# Reshaping a nanobody against a Helicobacter YhcH/YjgK/YiaL family protein

Our target was a YhcH/YjgK/YiaL family protein from Helicobacter: MALVGHLTQFQRFFKQQKQLDRAYQYLTECLSSGVVRNRILALEDKKEVRYELGDGIVAIEQTYPLKSQEEGFFESHKKFVDFQLCVQGNEYIFVGYKKEFEILQEYDESKDLIVYKNPLHSQQLTALHRFFFLSGVLGIFFPDDVHAGGIDSLESKLTPPKKSVLKVPLELLNTI

Our starting nanobody, numbered sequentially along the chain, was: EVQLVESGGGLVQAGGSLRLSCVASGITDSNPVLAWYRQPPGNERDWVATIGSEKTFYADSVKGRFTVSRDNAKNTLYLQMNSLEPEDTATYYCWDVLRQIWGQGTLVTVSS

Folding the sequences together gives this model.
Amino acid sequence: MALVGHLTQFQRFFKQQKQLDRAYQYLTECLSSGVVRNRILALEDKKEVRYELGDGIVAIEQTYPLKSQEEGFFESHKKFVDFQLCVQGNEYIFVGYKKEFEILQEYDESKDLIVYKNPLHSQQLTALHRFFFLSGVLGIFFPDDVHAGGIDSLESKLTPPKKSVLKVPLELLNTI
Amino acid sequence: EVQLVESGGGLVQAGGSLRLSCVASGITDSNPVLAWYRQPPGNERDWVATIGSEKTFYADSVKGRFTVSRDNAKNTLYLQMNSLEPEDTATYYCWDVLRQIWGQGTLVTVSS
């Protein structure tokens, strides 16, 4: 089940996940005045930069243009859990339960990726949740959480996000 | 570098047929996930169809009239459009789902 909230709301979660102390420190640095925040804010359009944090955790600092919900890219992962932090700008991220999705591409081990049909292309009701991300909002997406980020507003154009996505090995997490 | 080039658009009478092609260059995947979208004049792009690794999906508005196929030897995606209606008038785009790359589009005009 996906977890979404402000980073400050996750303090208890990270205290129960001591192997994630470096990840929590890094996410805090993303929101604090300093080198990490400044380099994320300096990202050029459509760029990403990868950093190893230890224990197999990779931080992917990125920015990208937003797209319509009709163009949503719905994905999940098997080996890694996504910790997605918005540092600046905005996006909508759709989240749903993988058993409610049709698969477009079966699991690709080299990319740790399953790709799903956009459920918004049909009239069928789907329990699809839409979360608004702005500075300080963290989303944690587990293997059962199909998600599509980079979604613009229907009413007005949002400012593209500058963000960090941590790829956290599933085996590092205590079962919740 | 991946590039997508659409062709086969044109003017056709309602009830007619057209076949669109999308030639993909620089793709090394054996079964790329590709899609067709269309943009009616003055409107946003609408999803038409997607060819996945094992299944093909169609928008309700085109189901039964449009067929997607591919020729991997030519790296070409096809859209066979039958029983065309004036509402099918649009610029048709090819889309690489994984790489999120658009083609340049090909215009289809369906006259009454």
């Amino acid at each position: 089940m996906a977890l979404v909230g402000h980073l400050t709301q996750f303090q208890r979660f990270f205290k129960q996940q001591k192997q994630l102390d470096r990840a929590y420190q890094y996410l805090t640095e993303c929101l604090s005045s300093g080198v990490v925040r400044n380099r994320i804010l300096a990202l050029e359009d459509k760029k990403e930069v990868r950093y190893e944090l230890g224990d197999g955790i990779v931080a992917i600092e990125q920015t990208y243009p937003l797209k319509s919900q009709e163009e949503g890219f719905f994905e999940s992962h098997k080996k890694f859990v996504d910790f997605q932090l918005c540092v600046q700008g905005n996006e909508y991220i759709f989240v749903g339960y993988k058993k409610e999705f049709e698969i477009l591409q079966e699991y690709d081990e080299s990319k740790d990726l399953i790709v799903y049909k956009n459920p918004l292309h049909s009239q069928q009701l789907t329990a699809l949740h839409r979360f608004f991300f702005l500075s300080g909002v963290l989303g944690i997406f587990f293997p059962d959480d199909v998600h599509a980020g980079g979604i613009d507003s229907l009413e007005s154009k949002l400012t593209p996000p500058k963000k960090s996505v941590l790829k956290v090995p599933l085996e590092l997490l205590n079962t919740i | 570098e991946v590039q997508l080039v659409e062709s086969g658009g044109g003017l056709v009478q309602a009830g007619g047929s057209l076949r669109l092609s999308c030639v993909a260059s620089g793709i090394t995947d054996s079964n790329p996930v590709l899609a067709w979208y269309r943009q009616p004049p003055g409107n946003e792009r609408d999803w038409v169809a997607t060819i996945g690794s094992e299944k093909t999906f169609y928008a309700d508005s085109v189901k039964g009239r449009f067929t997607v196929s591919r020729d991997n030897a030519k790296n070409t995606l096809y859209l066979q459009m039958n029983s065309l209606e004036p509402e099918d008038t649009a610029t048709y785009y090819c889309w690489d789902v994984l790489r999120q790359i658009w083609g340049q589009g090909t215009l289809v005009t369906v006259s009454s």

Every structure and binding effect here was predicted by computer rather than measured.

## CDR2 and CDR3

The first mutant had glycine in place of Glu54, which sat near the target's like-charged Glu106, and arginine in place of Gln100, which hydrogen-bonded to target Lys67. With this pair, predicted binding weakened sharply. No reliable pose emerged, though arginine beside a lysine may have brought repulsion. The starting design remained our reference, the one to beat.

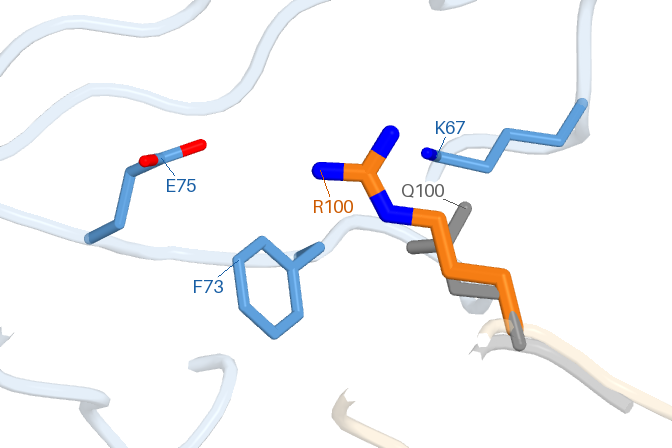
Arginine (orange) in place of Gln100 (gray), with target Lys67, Phe73 and Glu75 (blue). Dashes in these pictures mark polar contacts in a single prediction; the discussion ignores those that don't recur across predictions.

Next came asparagine in place of Ser53, alanine in place of Lys55 and phenylalanine in place of Leu98. The old residues had, respectively, hydrogen-bonded to target Leu104, paired with Glu102 and rested against Gln105. The binder's modelled hold loosened greatly. Without a dependable structure, we could not assign the blame.

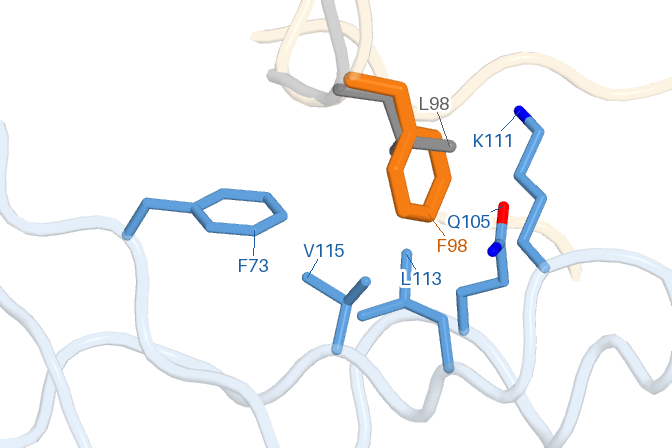
Phenylalanine in place of Leu98, overlaid on the reference pose near target Phe73, Gln105 and Leu113.

Asparagine in place of Ser53 returned, now with aspartate in place of Phe57 and leucine in place of Val97. Phe57 had covered target Glu102, Leu104 and Lys117, while Val97 met Phe73. Per the model, the trio probably boosted affinity, and it became the reference.

Asn53 engaged target Gln105, Asp57 kept only Lys117, and Leu97 stayed on Phe73. Elsewhere, binder Asp29 gained a salt bridge to Lys111 and binder Asn31 a backbone hydrogen bond to Gln105, while Lys55 lost its bridge. An acid near lysine and a larger hydrophobe on the aromatic ring were both plausible contributors.

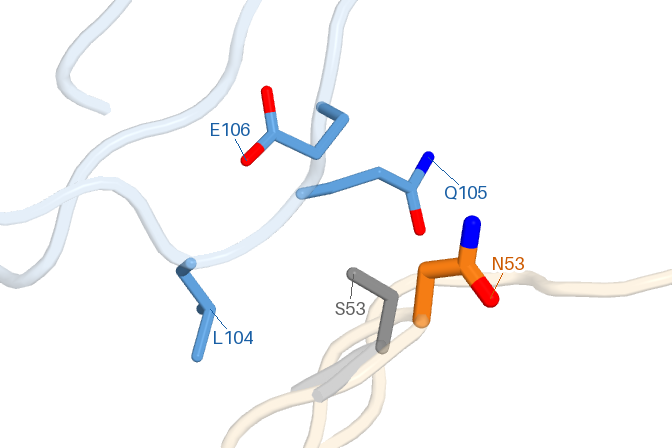
Asparagine in place of Ser53, with target Leu104, Gln105 and Glu106.

We then saw alanine in place of Asp57 and valine in place of Leu97, at those same contacts with target Lys117 and Phe73. Computed binding weakened drastically, leaving no trustworthy pose. At least one of the longer side chains apparently mattered.

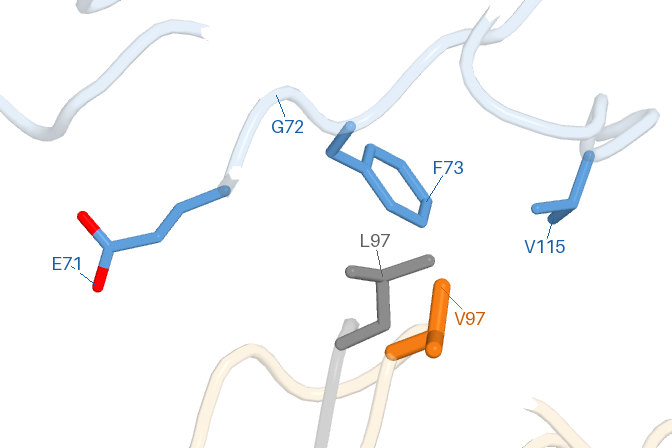
Valine in place of Leu97, with target Glu71, Phe73 and Val115.

## CDR1 and the neighbouring loops

Another mutant carried asparagine in place of Asp29, arginine in place of Thr50 and leucine in place of Ile51. Asp29 had paired with target Lys111, Thr50 had touched Leu104, and Ile51 had no lasting partner. The predicted hold loosened severely, and the binder found no clear placement. Neutralizing the salt bridge, or putting a long, charged side chain against leucine, could have been responsible.

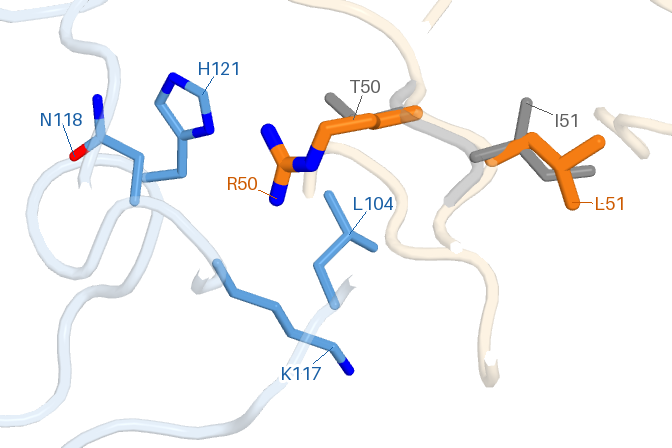
Arginine and leucine in place of Thr50 and Ile51, overlaid on the reference pose near target Leu104 and Lys117.

Threonine in place of Asp29, the partner of target Lys111, came with tyrosine in place of Gly52, which grazed target Leu104 and Gln105. Per the model, these probably lowered affinity a great deal. The pose was uncertain, so the missing charge and the added bulk remained only suspects.

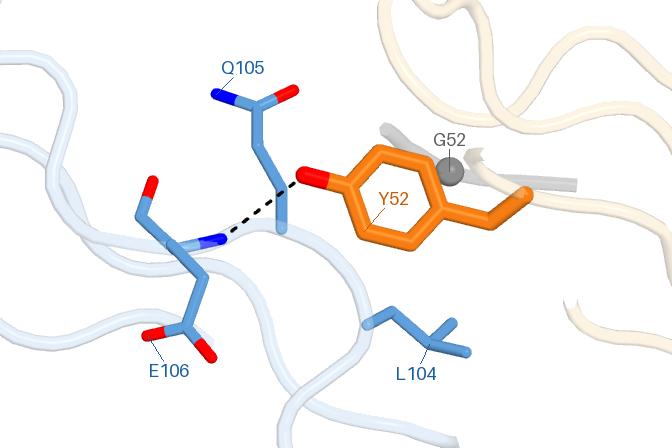
Tyrosine in place of Gly52, with target Leu104, Gln105 and Glu106.

Then we had proline in place of Val33 and phenylalanine in place of Leu98. Val33 had lain against target Gln105 and Val115, and Leu98 against Phe73, Lys111 and Leu113. With both substitutions, predicted binding improved, giving us a new reference.

Pro33 kept valine's partners, and Phe98 kept leucine's while adding Val115, although the Asp29 salt bridge and Asn31 hydrogen bond disappeared. The ring perhaps filled this largely hydrophobic patch better, but its effect could not be separated from proline's.

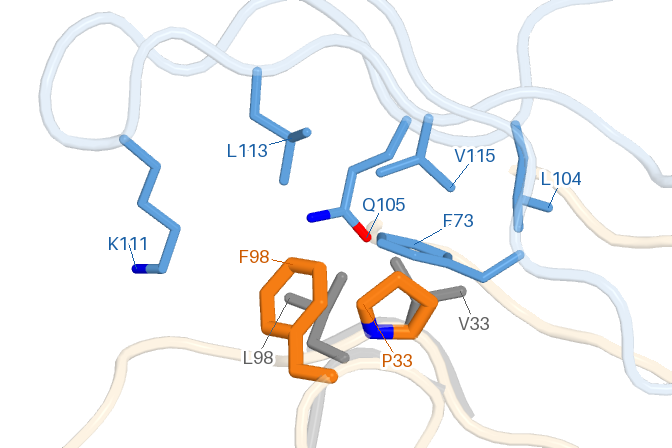
Phenylalanine and proline in place of Leu98 and Val33, with target Phe73, Gln105, Leu113 and Val115.

What about tyrosine in place of Pro33 and asparagine in place of Phe98, over that same target surface from Gln105 to Phe73? The modelled hold loosened dramatically. No convincing pose remained; possibly tyrosine crowded the interface, or polar asparagine suited the hydrophobic patch poorly.

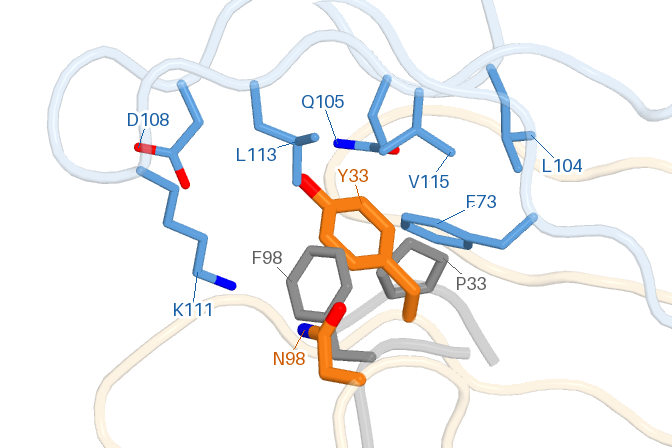
Tyrosine and asparagine in place of Pro33 and Phe98, with target Phe73, Gln105 and Val115.

## Along the target's Ile103 to Glu106 loop

The next mutant had alanine in place of both Glu54 and Lys55. In the reference, Glu54 lacked a consistent partner, while Lys55 touched target Leu104 and formed a salt bridge with Glu106. Per the model, the alanines probably boosted affinity, and both were carried forward.

Ala54 settled against target Ile103 and Glu106, and both it and Asn53 made backbone-to-backbone hydrogen bonds with Leu104. Ala55 still touched that leucine. Binder Asp29 and Asn31 regained their bonds, while Pro33 and Phe98 left target Val115. Small, neutral side chains may have let the backbones draw together, outweighing the lost salt bridge.

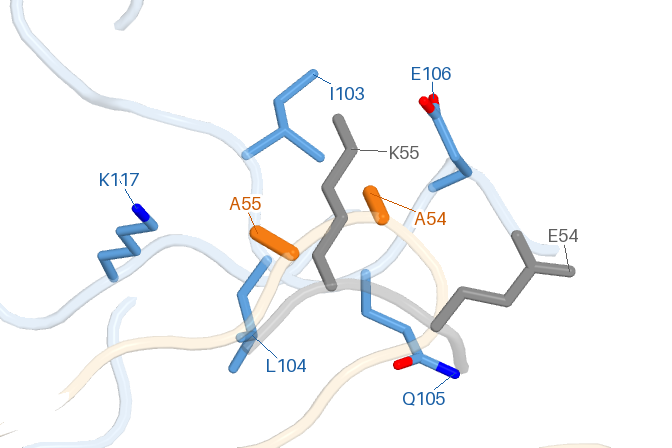
Alanine in place of Glu54 and Lys55, with target Ile103, Leu104 and Glu106.

Glycine in place of Ser30 followed, with phenylalanine in place of Pro33. Both old residues had met target Gln105, the serine only faintly. Predicted binding weakened steeply. Gly30 had no stable contact, while Phe33 reached target Phe73, Leu104, Gln105 and Val115. Yet the bonds from binder Asp29 and Asn31 vanished, suggesting that a bulky ring or a more flexible backbone had disturbed CDR1.

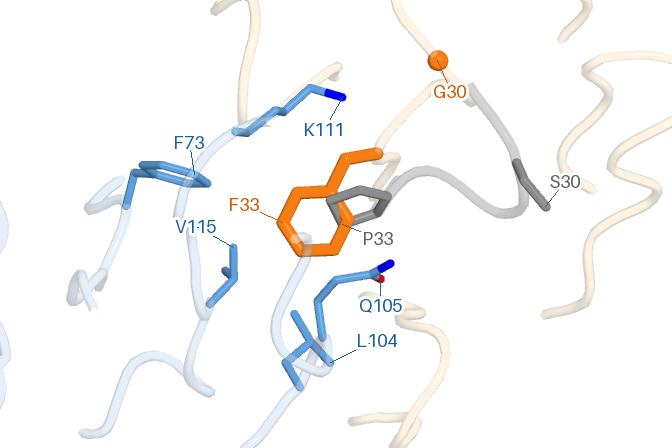
Phenylalanine and glycine in place of Pro33 and Ser30, with target Phe73, Gln105 and Lys111.

We moved on to aspartate in place of Asn53 and leucine in place of Phe98. Asn53 had hydrogen-bonded along target Leu104 to Glu106, and Phe98 had touched Phe73, Gln105, Lys111 and Leu113. The computed hold was essentially unchanged, so the reference stayed. Asp53 preserved the bonds and added one to Gln105, whereas Leu98 kept only Phe73 and Lys111. A gain may have offset a loss, or neither mattered much.

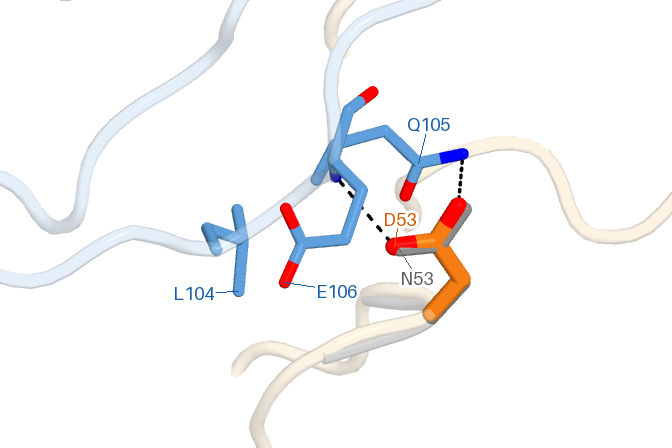
Aspartate in place of Asn53, with target Leu104, Gln105 and Glu106.

## Around target Leu104 and Phe73

Tyrosine in place of Thr50, which lay on target Leu104, was paired with methionine in place of Phe98, on the Phe73 patch. Per the model, the pair probably lowered affinity by a wide margin. There was no firm pose to inspect, but leucine's earlier acceptability at position 98 made the large tyrosine my likelier suspect.

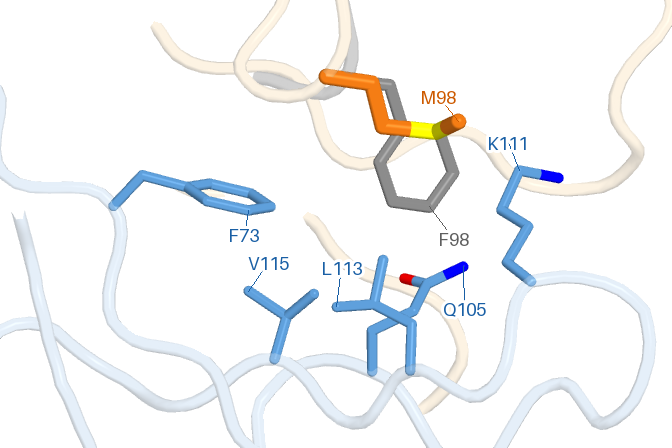
Methionine in place of Phe98, overlaid on the reference pose near target Phe73, Lys111 and Leu113.

Next was tyrosine in place of both Pro33, which contacted target Gln105, and Gly52, which brushed Leu104 and Gln105. With these, modelled binding weakened. Tyr33 reached target Phe73, and Tyr52 lay across Leu104, Gln105 and Val115, but the binder shifted and lost its Asp29 and Asn31 bonds. It seemingly had to move to accommodate the rings.

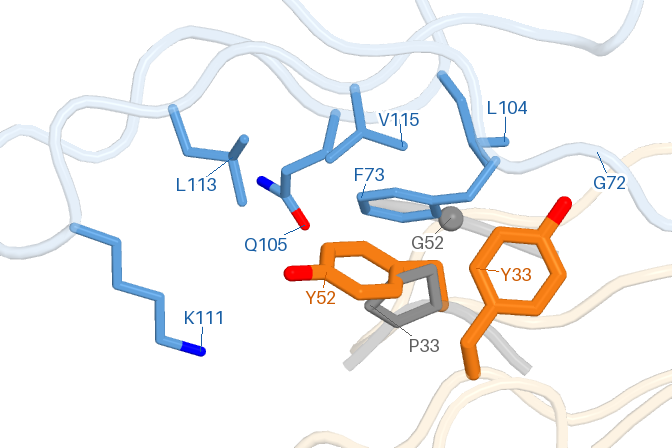
Tyrosine in place of Gly52 and Pro33, with target Phe73, Leu104, Gln105 and Val115.

Another mutant put valine in place of both Leu97, the neighbour of target Phe73, and Gln100, the hydrogen-bond partner of target Lys67. The predicted hold loosened. Val97 still met Phe73, but Val100 made no sustained contact. Valine's side chain cannot hydrogen-bond, a plausible cause, though the smaller residue at 97 may also have contributed.

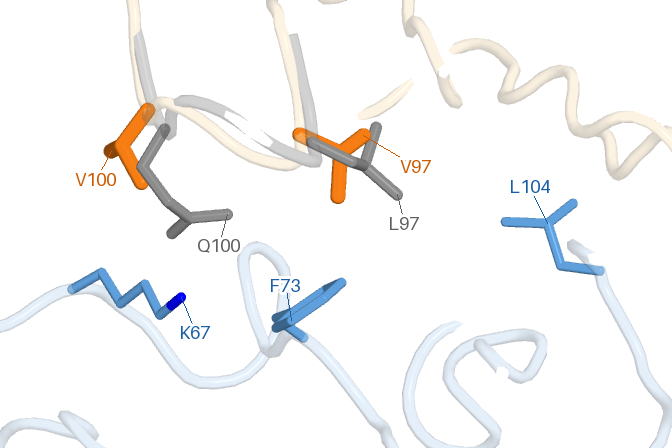
Valine in place of Leu97 and Gln100, with target Lys67, Phe73 and Leu104.

Then came isoleucine in place of Thr50 and phenylalanine in place of Gly52. Both originals had touched target Leu104, the glycine only lightly. Per the model, these probably lowered affinity substantially. No pose could be trusted, but the result again suggested little spare room here, even for hydrophobic groups.

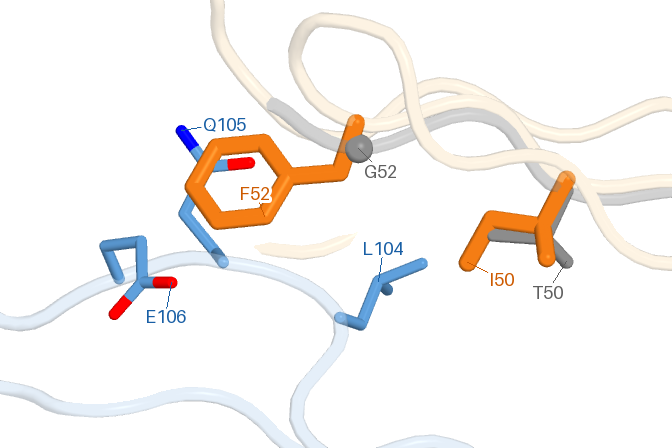
Phenylalanine and isoleucine in place of Gly52 and Thr50, overlaid on the reference pose near target Leu104 and Gln105.

## The tip of CDR2

We next had phenylalanine in place of Asn53, which bonded along target Leu104 to Glu106, and arginine in place of Asp57, which leaned on target Lys117. Computed binding weakened greatly. The nanobody landed elsewhere, with Phe53 at target Lys18 and Asp21, and Arg57 at target Arg22 and Asp55. Bulk at the loop tip, or a positive charge facing Lys117, may have disfavored the original site.

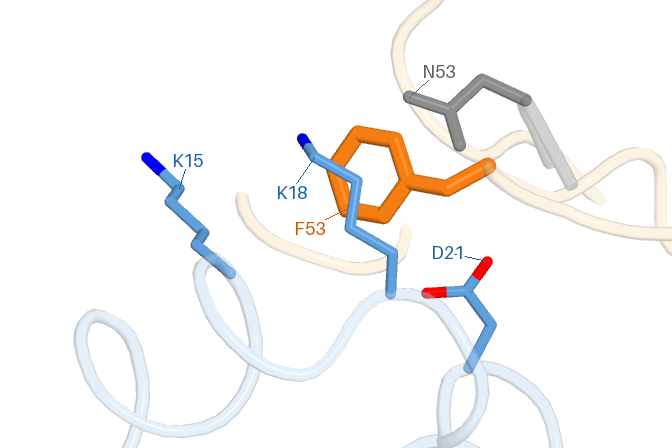
Phenylalanine in place of Asn53, with the reference overlaid on the mutant's pose near target Lys15, Lys18 and Asp21.

Arginine in place of Asn53 came with proline in place of Ala55 and serine in place of Gln100. The old residues had engaged the target's Leu104 to Glu106 stretch, Leu104 and Lys67, respectively. The modelled hold loosened sharply. Again the binder relocated, with Arg53 contacting target Phe14, Lys15 and Lys18 and pairing with Asp21, while Pro55 and Ser100 found no steady partners. Arginine or proline perhaps disrupted the backbone pairing of CDR2.

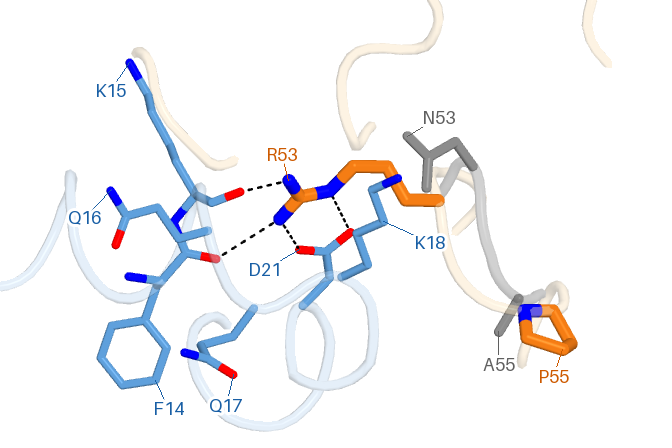
Arginine and proline in place of Asn53 and Ala55, with the reference overlaid on the mutant's pose near target Phe14, Lys15, Lys18 and Asp21.

## The whole interface

The best design overall was the reference that acquired the two alanines: EVQLVESGGGLVQAGGSLRLSCVASGITDSNPPLAWYRQPPGNERDWVATIGNAATDYADSVKGRFTVSRDNAKNTLYLQMNSLEPEDTATYYCWDLFRQIWGQGTLVTVSS

It differed from the start by Pro33, Asn53, Ala54, Ala55, Asp57, Leu97 and Phe98. Its predicted binding was far better, and its interface was modelled with confidence.

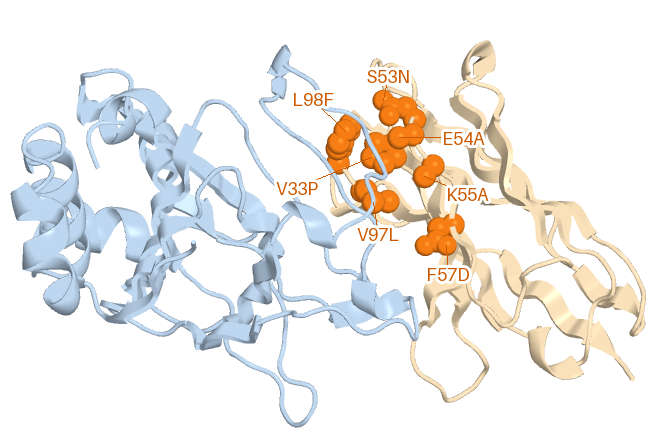
The final complex, with the target pale blue, the binder pale orange and the substituted side chains as orange spheres.

So what did this target want? The predictions favored a CDR2 backbone hydrogen-bonded to target Leu104, with asparagine or aspartate at binder position 53 and small, neutral residues at 54 and 55. They also favored hydrophobic cover for target Phe73, from leucine at 97 and phenylalanine, or possibly leucine, at 98. Around these, the preferred design set binder Asp29 against Lys111, Asp57 against Lys117 and Gln100 against Lys67, while framework Tyr37, Trp47 and Trp102 supported it at target Glu70, Glu71 and His121.

The predictions disfavored mutants with aromatic rings at binder positions 33 or 52, larger residues at 50 or 53, or replacements for Asp29, Asp57 or Gln100. Because substitutions always came in groups, each of these preferences remained an inference. Taken together, they favored a close backbone fit along the target loop over extra bulk beside it.